# A minibinder along the edge of a peptidase inhibitor family I36 protein

A tryptophan lay beside an open strand edge on the target, a peptidase inhibitor family I36 protein from Amycolatopsis. A 63-residue minibinder was modelled against that edge.

Target sequence: MRRIINACAALGLLTLAAATPAAANSVATQTPHAAPSATLECPPGWFCAWAQDSGRRLATQVSIPDLRVHDMDNQVDYLWNRTSVTWCAHQGISYTGPVMRVSPGWKGGVLPQEGISSLMRAC

Starting binder: QKEEIKAYIKPLDENTIVLTIEEGDDIKLHPWKKEDYDEAIEYLKSIGAKKVYLNDGKEERNL

Predicted starting complex, target first:
Amino acid sequence: MRRIINACAALGLLTLAAATPAAANSVATQTPHAAPSATLECPPGWFCAWAQDSGRRLATQVSIPDLRVHDMDNQVDYLWNRTSVTWCAHQGISYTGPVMRVSPGWKGGVLPQEGISSLMRAC
Amino acid sequence: QKEEIKAYIKPLDENTIVLTIEEGDDIKLHPWKKEDYDEAIEYLKSIGAKKVYLNDGKEERNL
Repeated sequence: MRRIINACAALGLLTLAAATPAAANSVATQTPHAAPSATLECPPGWFCAWAQDSGRRLATQVSIPDLRVHDMDNQVDYLWNRTSVTWCAHQGISYTGPVMRVSPGWKGGVLPQEGISSLMRAC
Repeated sequence: QKEEIKAYIKPLDENTIVLTIEEGDDIKLHPWKKEDYDEAIEYLKSIGAKKVYLNDGKEERNL
């Protein structure tokens, strides 16, 4: 009488466990855009955000609770903080969701997929 | 420049308004003291704005 009841079950399951259940965390493609030209103008004392695909620039000295008002929600691809205070770029409107702190003087590209939706001054 | 400048005035807090100035694809927002409202209007005229929008854009005034 053959007692090989348990040998087959162990071999078939190992390959399926590698079915990458962690695939939901593969957002490592969120590298910043190549920086736009440094010739983009941001006046001293302002916080500037660009949406280069639409050709728009926003320069502000006040918090922006909703970038949709300016047709820039989820479109921002470059920032320059020329103010003396820290700004927080939020992925949600009304200063909600994940935040990127932008120090005084910082400039650089951001991925539009990061979905910046609001800007808080002096955070 | 001959581009139309769109200007908006919006309350920020008890003592402050926000001027929003749109010129083509360029948008600027900055605070202004409510006590200096008349100076804000003269500033908008000086940069060539022909109208100002109030009350969330529901009201407009010629400058």

All structures and rankings here were a model's predictions about the interface, and none came from an experiment.

The binder's third strand paired with the target through backbone hydrogen bonds, I27 to the target's R57 and A59, and L29 to its A59 and Q61. Their side chains faced the target's L58 and H70, while the binder's K28 and H30 faced the tryptophan, W46. Each trial mutated the current lead, initially the starting binder.

## The paired strand

Trial 1 made D25→W/L29→H. In the preceding loop, D25 had touched the target's G55, salt-bridged to R56 and bonded to the backbone of R57. L29 had nestled among the target's L58, T60, V62, I64 and H70. The variant ranked far lower, and the model could not place it reliably. Losing a charge pair and putting a polar ring in a largely nonpolar pocket were both plausible causes.

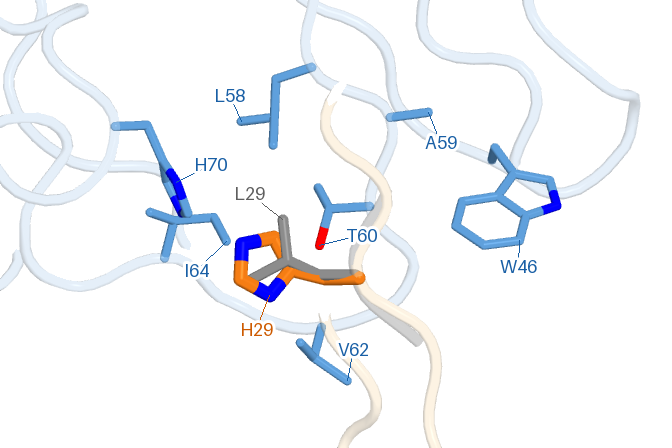
L29→H near the target's L58, T60, V62, I64 and H70, with the old side chain gray, the new one orange and target residues blue. Only one of the repeated predictions is pictured each time, with dashes for its possible hydrogen bonds; the discussion ignores those that don't recur across predictions.

Trial 2, I27→T/L29→W, replaced both side chains facing the target's L58 and H70. It too ranked far lower, with no dependable binding arrangement. Threonine offered less nonpolar surface, and tryptophan may have been too bulky.

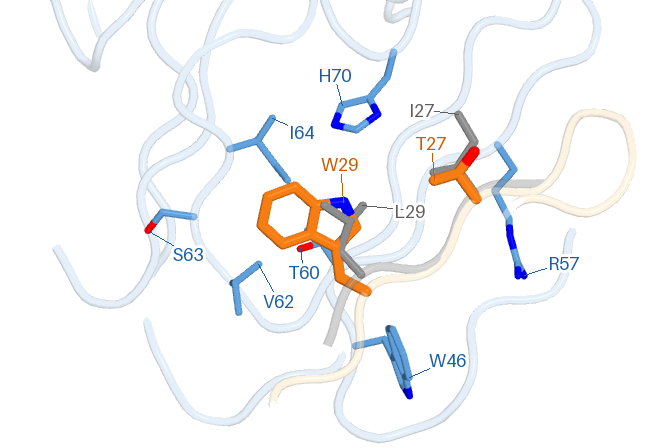
I27→T/L29→W laid onto the earlier pose, near the target's R57, T60, V62, I64 and H70.

In trial 3, D26→Y/I27→M altered the salt-bridge partner of the target's R57 and the isoleucine against its L58 and H70. The design ranked lower. M27 kept the isoleucine's contacts, while Y26 rested against the target's R57 and A59, suggesting that the missing charge pair contributed.

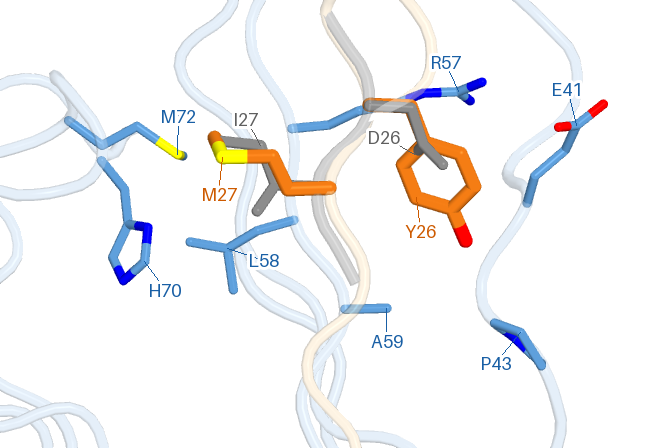
D26→Y/I27→M with the target's R57, L58, A59 and H70.

Trial 4 tested P31→V, where proline had touched the target's V62. The ranking held about level, and the lead was retained. Valine kept that contact, leaned on the target's Q61 and added a backbone hydrogen bond to it, without evident benefit.

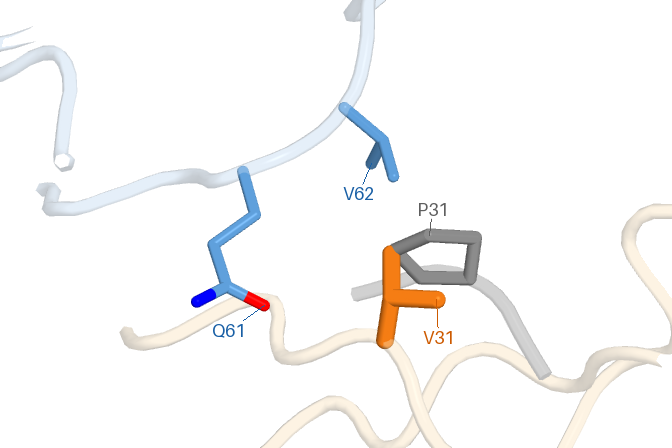
P31→V beside the target's Q61 and V62.

## The second strand and the central pocket

Trial 5 introduced E22→R on the binder's second strand, where glutamate had made no consistent target contact. This ranked higher and became the current lead. R22 formed a salt bridge with the target's D71, which apparently outweighed its nearness to the target's positive R56.

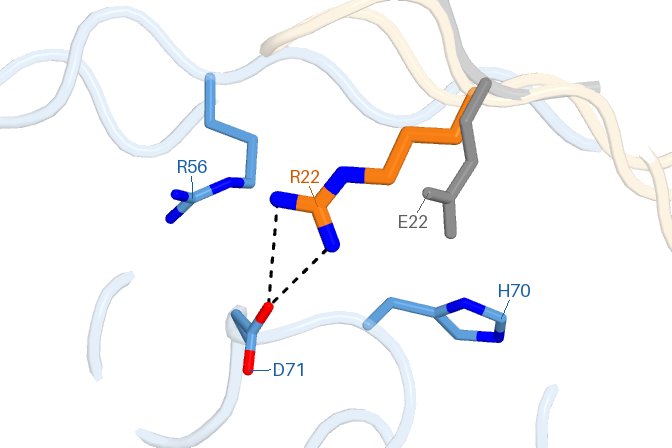
E22→R with the target's R56, H70 and D71.

Trial 6 combined L29→F/P31→L, changing the pocket leucine and the proline, which in this lead touched the target's Q61 and V62. The result ranked far lower. The strand had slid by two residues: L31 took over the pocket, and F29 bonded to the target's R57 and A59, as I27 formerly had. The binder's R22 lost the target's D71, and its V18 lost V62. Leucine at 31 may have offered the pocket a better occupant than phenylalanine at 29.

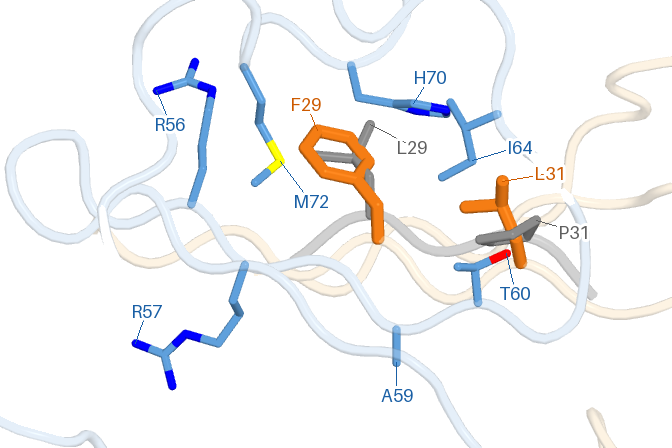
L29→F/P31→L, with the old binder laid onto the new pose, near the target's R56, R57, T60, I64 and H70.

Trial 7, L29→F/H30→D, changed the same leucine and the histidine lying against the target's W46 and Q61. It also ranked far lower. The strand stayed in register, but F29 lost the target's V62, D30 lost Q61, and the salt bridges from the binder's R22 and D25 disappeared. A crowded pocket or a carboxylate against tryptophan could have been responsible.

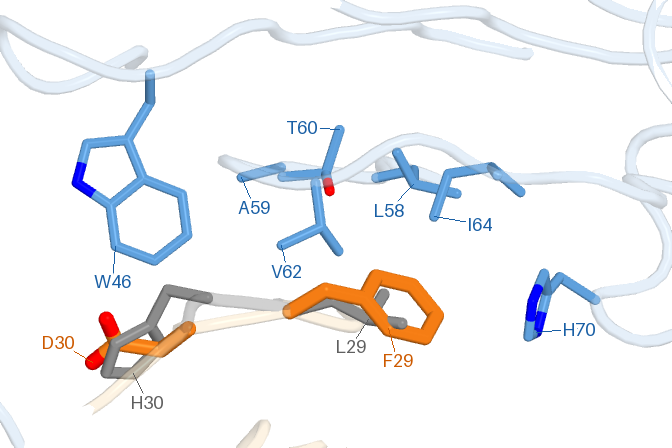
L29→F/H30→D, with the old binder laid onto the new pose, near the target's W46, L58, T60, V62 and I64.

## Around the target's W46 and R57

Trial 8 made T20→S/H30→F. Threonine had only grazed the target's H70, and histidine had met its W46 and Q61. The pair ranked higher and was carried forward. The contact partners were unchanged. A less polar ring probably suited the tryptophan, although neither mutation was tested alone.

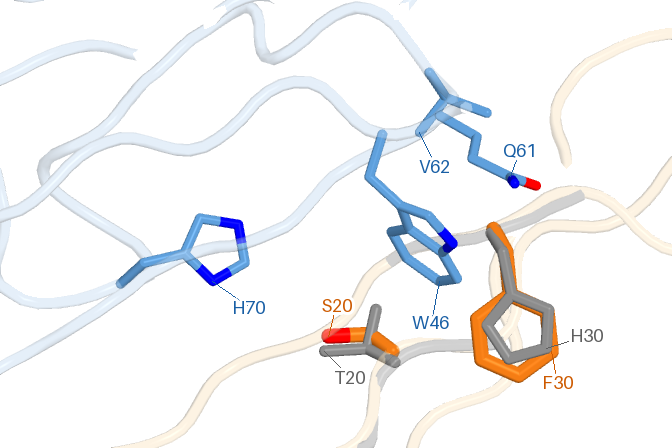
T20→S/H30→F with the target's W46, Q61 and H70.

In trial 9, D26→E/I27→V lengthened the acid paired with the target's R57 and shortened the side chain touching its R56, L58 and H70. This variant ranked lower. E26 touched R57 without a salt bridge, and V27 no longer reached R56. Either loss might have mattered.

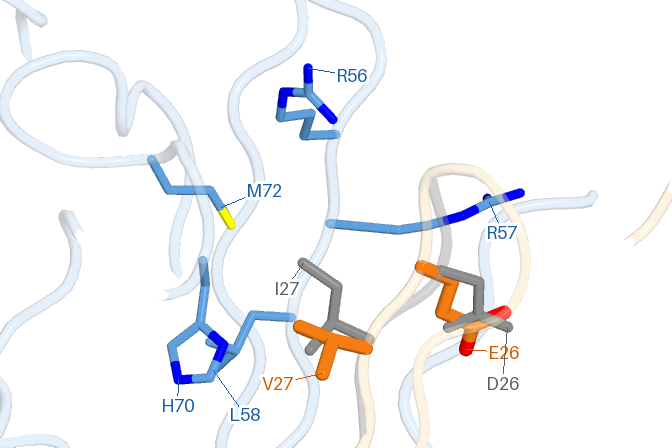
D26→E/I27→V with the target's R56, R57, L58 and H70.

Trial 10, D26→E/K28→A, repeated the longer acid opposite the target's R57 and trimmed the lysine resting on its W46. It ranked higher, giving a new lead. The binder settled somewhat differently, with E26 salt-bridging to the target's R57 and reaching M1, while A28 still touched W46. Removing lysine may have eased repulsion, since it had sat near R57 in the starting design. Glutamate at 26 had now appeared in both a loss and a gain, so its value remained uncertain.

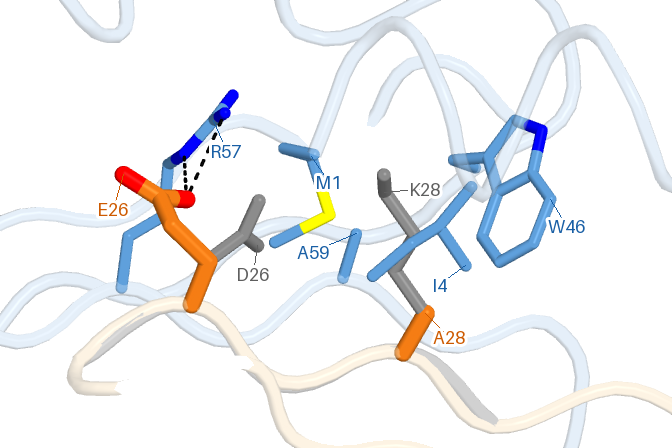
D26→E/K28→A, with the old binder laid onto the new pose, near the target's M1, W46 and R57.

Trial 11 made A28→K/F30→L. Both old residues had touched the target's W46, and F30 by now also reached its C8, L13 and Q61. The ranking came out lower. In a displaced pose, L30 retained only W46, and K28 merely brushed W46 and A59. This fitted a preference for a small residue beside a broad ring, without separating their effects.

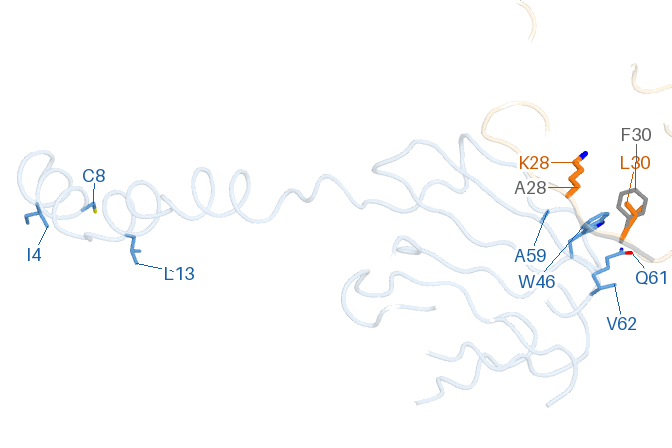
A28→K/F30→L with the target's C8, L13, W46, A59 and Q61.

## The pocket and its margins

Trial 12 tried K33→N/E42→I, at the far end of the third strand and in the binder's helix, where neither residue had a lasting target contact. The design ranked far lower. The binder moved, yet neither replacement engaged the target, so the contacts left the drop unexplained.

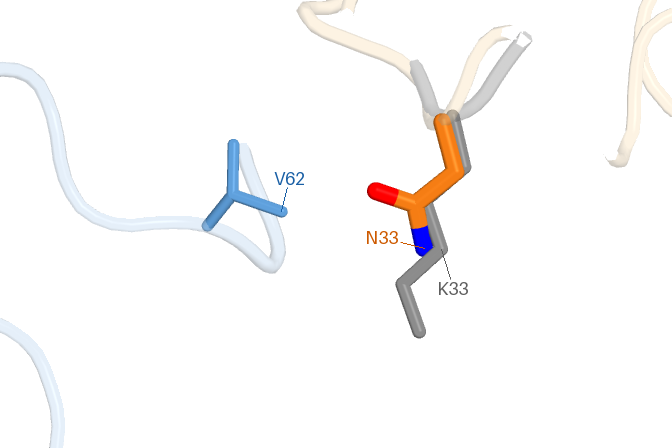
K33→N, with the old binder laid onto the new pose, and the target's V62.

Trial 13 tested L29→F alone, replacing the leucine enclosed by the target's L58, T60, V62, I64 and H70. By itself, the mutation ranked far lower. The binder adopted another pose, with F29 out of the pocket, against the target's R56 and H70 and bonded to R57 and A59. The ring appeared to fit the pocket poorly, consistent with the earlier phenylalanine variants.

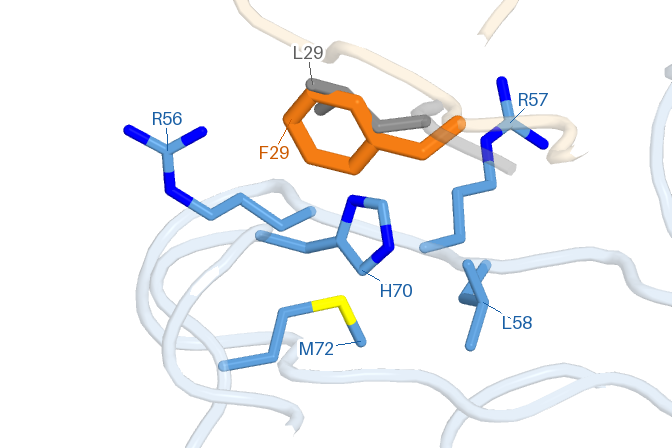
L29→F, with the old binder laid onto the new pose, near the target's R56, R57, L58 and H70.

Trial 14 returned to P31→V, with proline again touching the target's V62. This time it ranked far lower. The strand changed register, putting V31 against the target's L58, T60 and I64, with backbone bonds to A59 and Q61. Proline lacks the amide hydrogen needed for that pairing and may have discouraged slippage. Valine's harmlessness in trial 4 showed that the effect depended on the surrounding sequence.

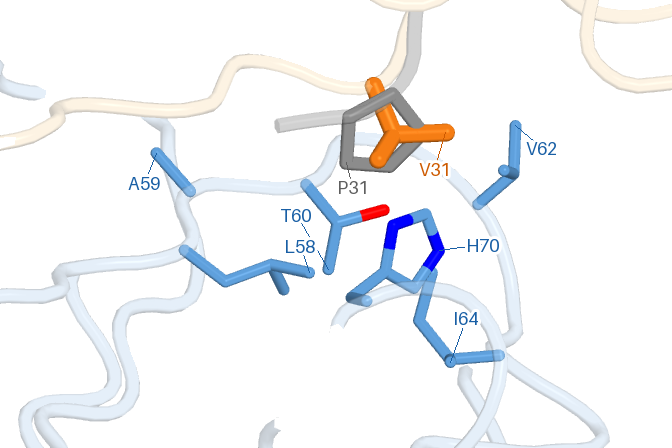
P31→V, with the old binder laid onto the new pose, near the target's L58, A59, T60 and I64.

Trial 15 made L12→A on the binder's first strand, where leucine had just skimmed the target's V62. It ranked about the same and was not kept. Alanine lost the contact, which had presumably contributed little.

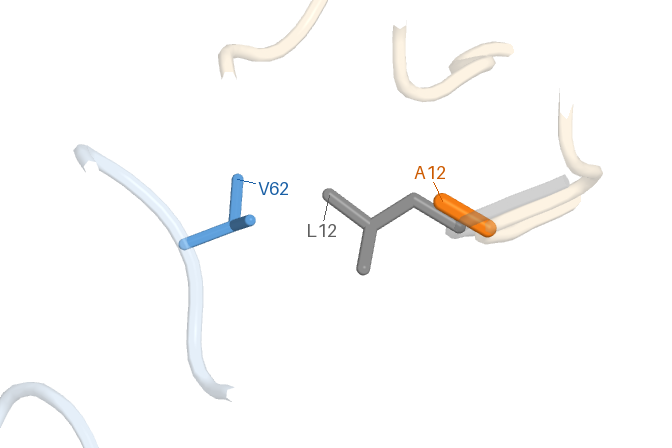
L12→A near the target's V62.

Trial 16, D25→E/P31→Y, changed the aspartate engaging the target's G55, R56 and R57 and the proline beside its V62. The pair ranked far lower. In a rearranged complex, Y31 occupied the pocket and hydrogen-bonded to the target's H70, while E25 kept only a faint contact with G55. The slippage resembled that with leucine or valine at 31, though the longer acid could also have contributed.

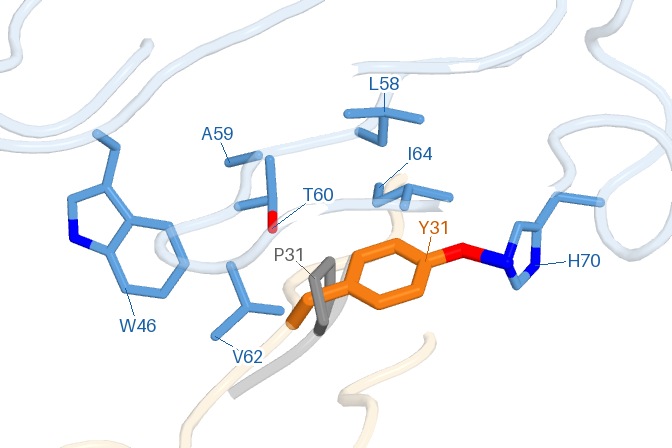
P31→Y, with the old binder laid onto the new pose, near the target's L58, T60, I64 and H70.

Trial 17 made K10→L/E39→L. The first-strand lysine had lightly touched the target's V69 and H70, and the helical glutamate had no regular partner there. The ranking was essentially unchanged, and the lead stood. Neither leucine engaged the target, probably because both lay too far out.

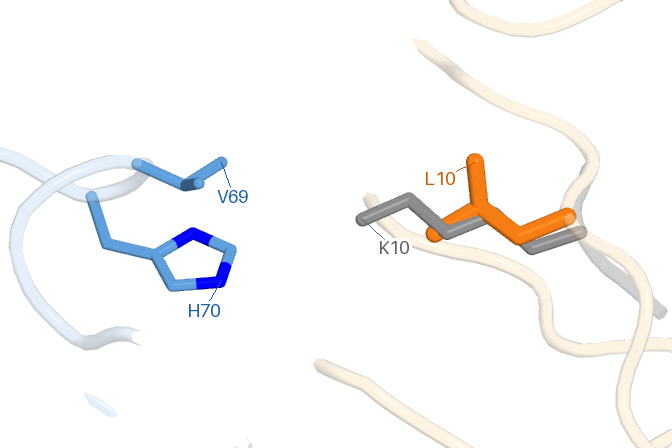
K10→L near the target's V69 and H70.

## The whole interface

The best design was the lead from trial 10, carrying T20→S/E22→R/D26→E/K28→A/H30→F. It ranked far higher than the starting binder, with a confidently predicted interface.

Final binder: QKEEIKAYIKPLDENTIVLSIREGDEIALFPWKKEDYDEAIEYLKSIGAKKVYLNDGKEERNL

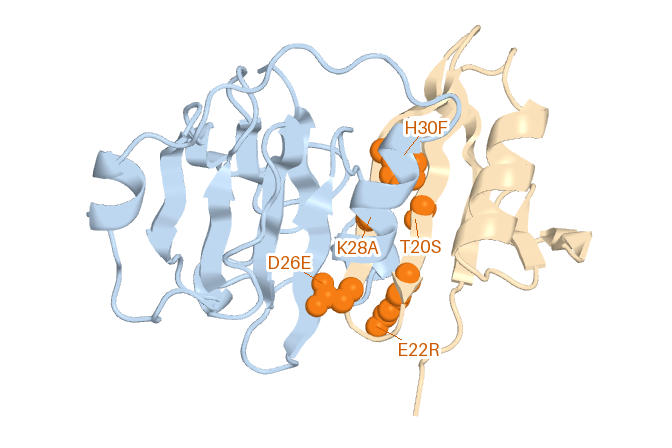
The final complex, with the target pale blue, the binder pale orange and side chains that differ from the start as orange spheres.

The predictions favored a strand held in register against the target's R57, A59 and Q61. Aliphatic side chains carried its center, with the binder's I27 against the target's L58 and H70, and L29 in the pocket lined by L58, T60, V62, I64 and H70. Every variant that replaced either ranked lower, though only L29→F was tested alone. Proline at binder position 31 appeared to guard the register.

Across the strand, the target's W46 was best served by a small residue at 28 and a nonpolar aromatic at 30. Complementary charges completed the site: acids at 25 and 26 for the target's R56 and R57, and arginine at 22 for its D71, the only gain traced to a single mutation. The final model also placed the binder's V18 against the target's V62, I21 against I4, E23 against R3, and Y43 against C8 and L11, all untested by mutation.

The predictions argued against rings at 29, hydrophobic replacements for proline at 31 that could compete for the pocket, and giving up the charge pairs. They also cautioned against assuming that residues without target contacts were free to change.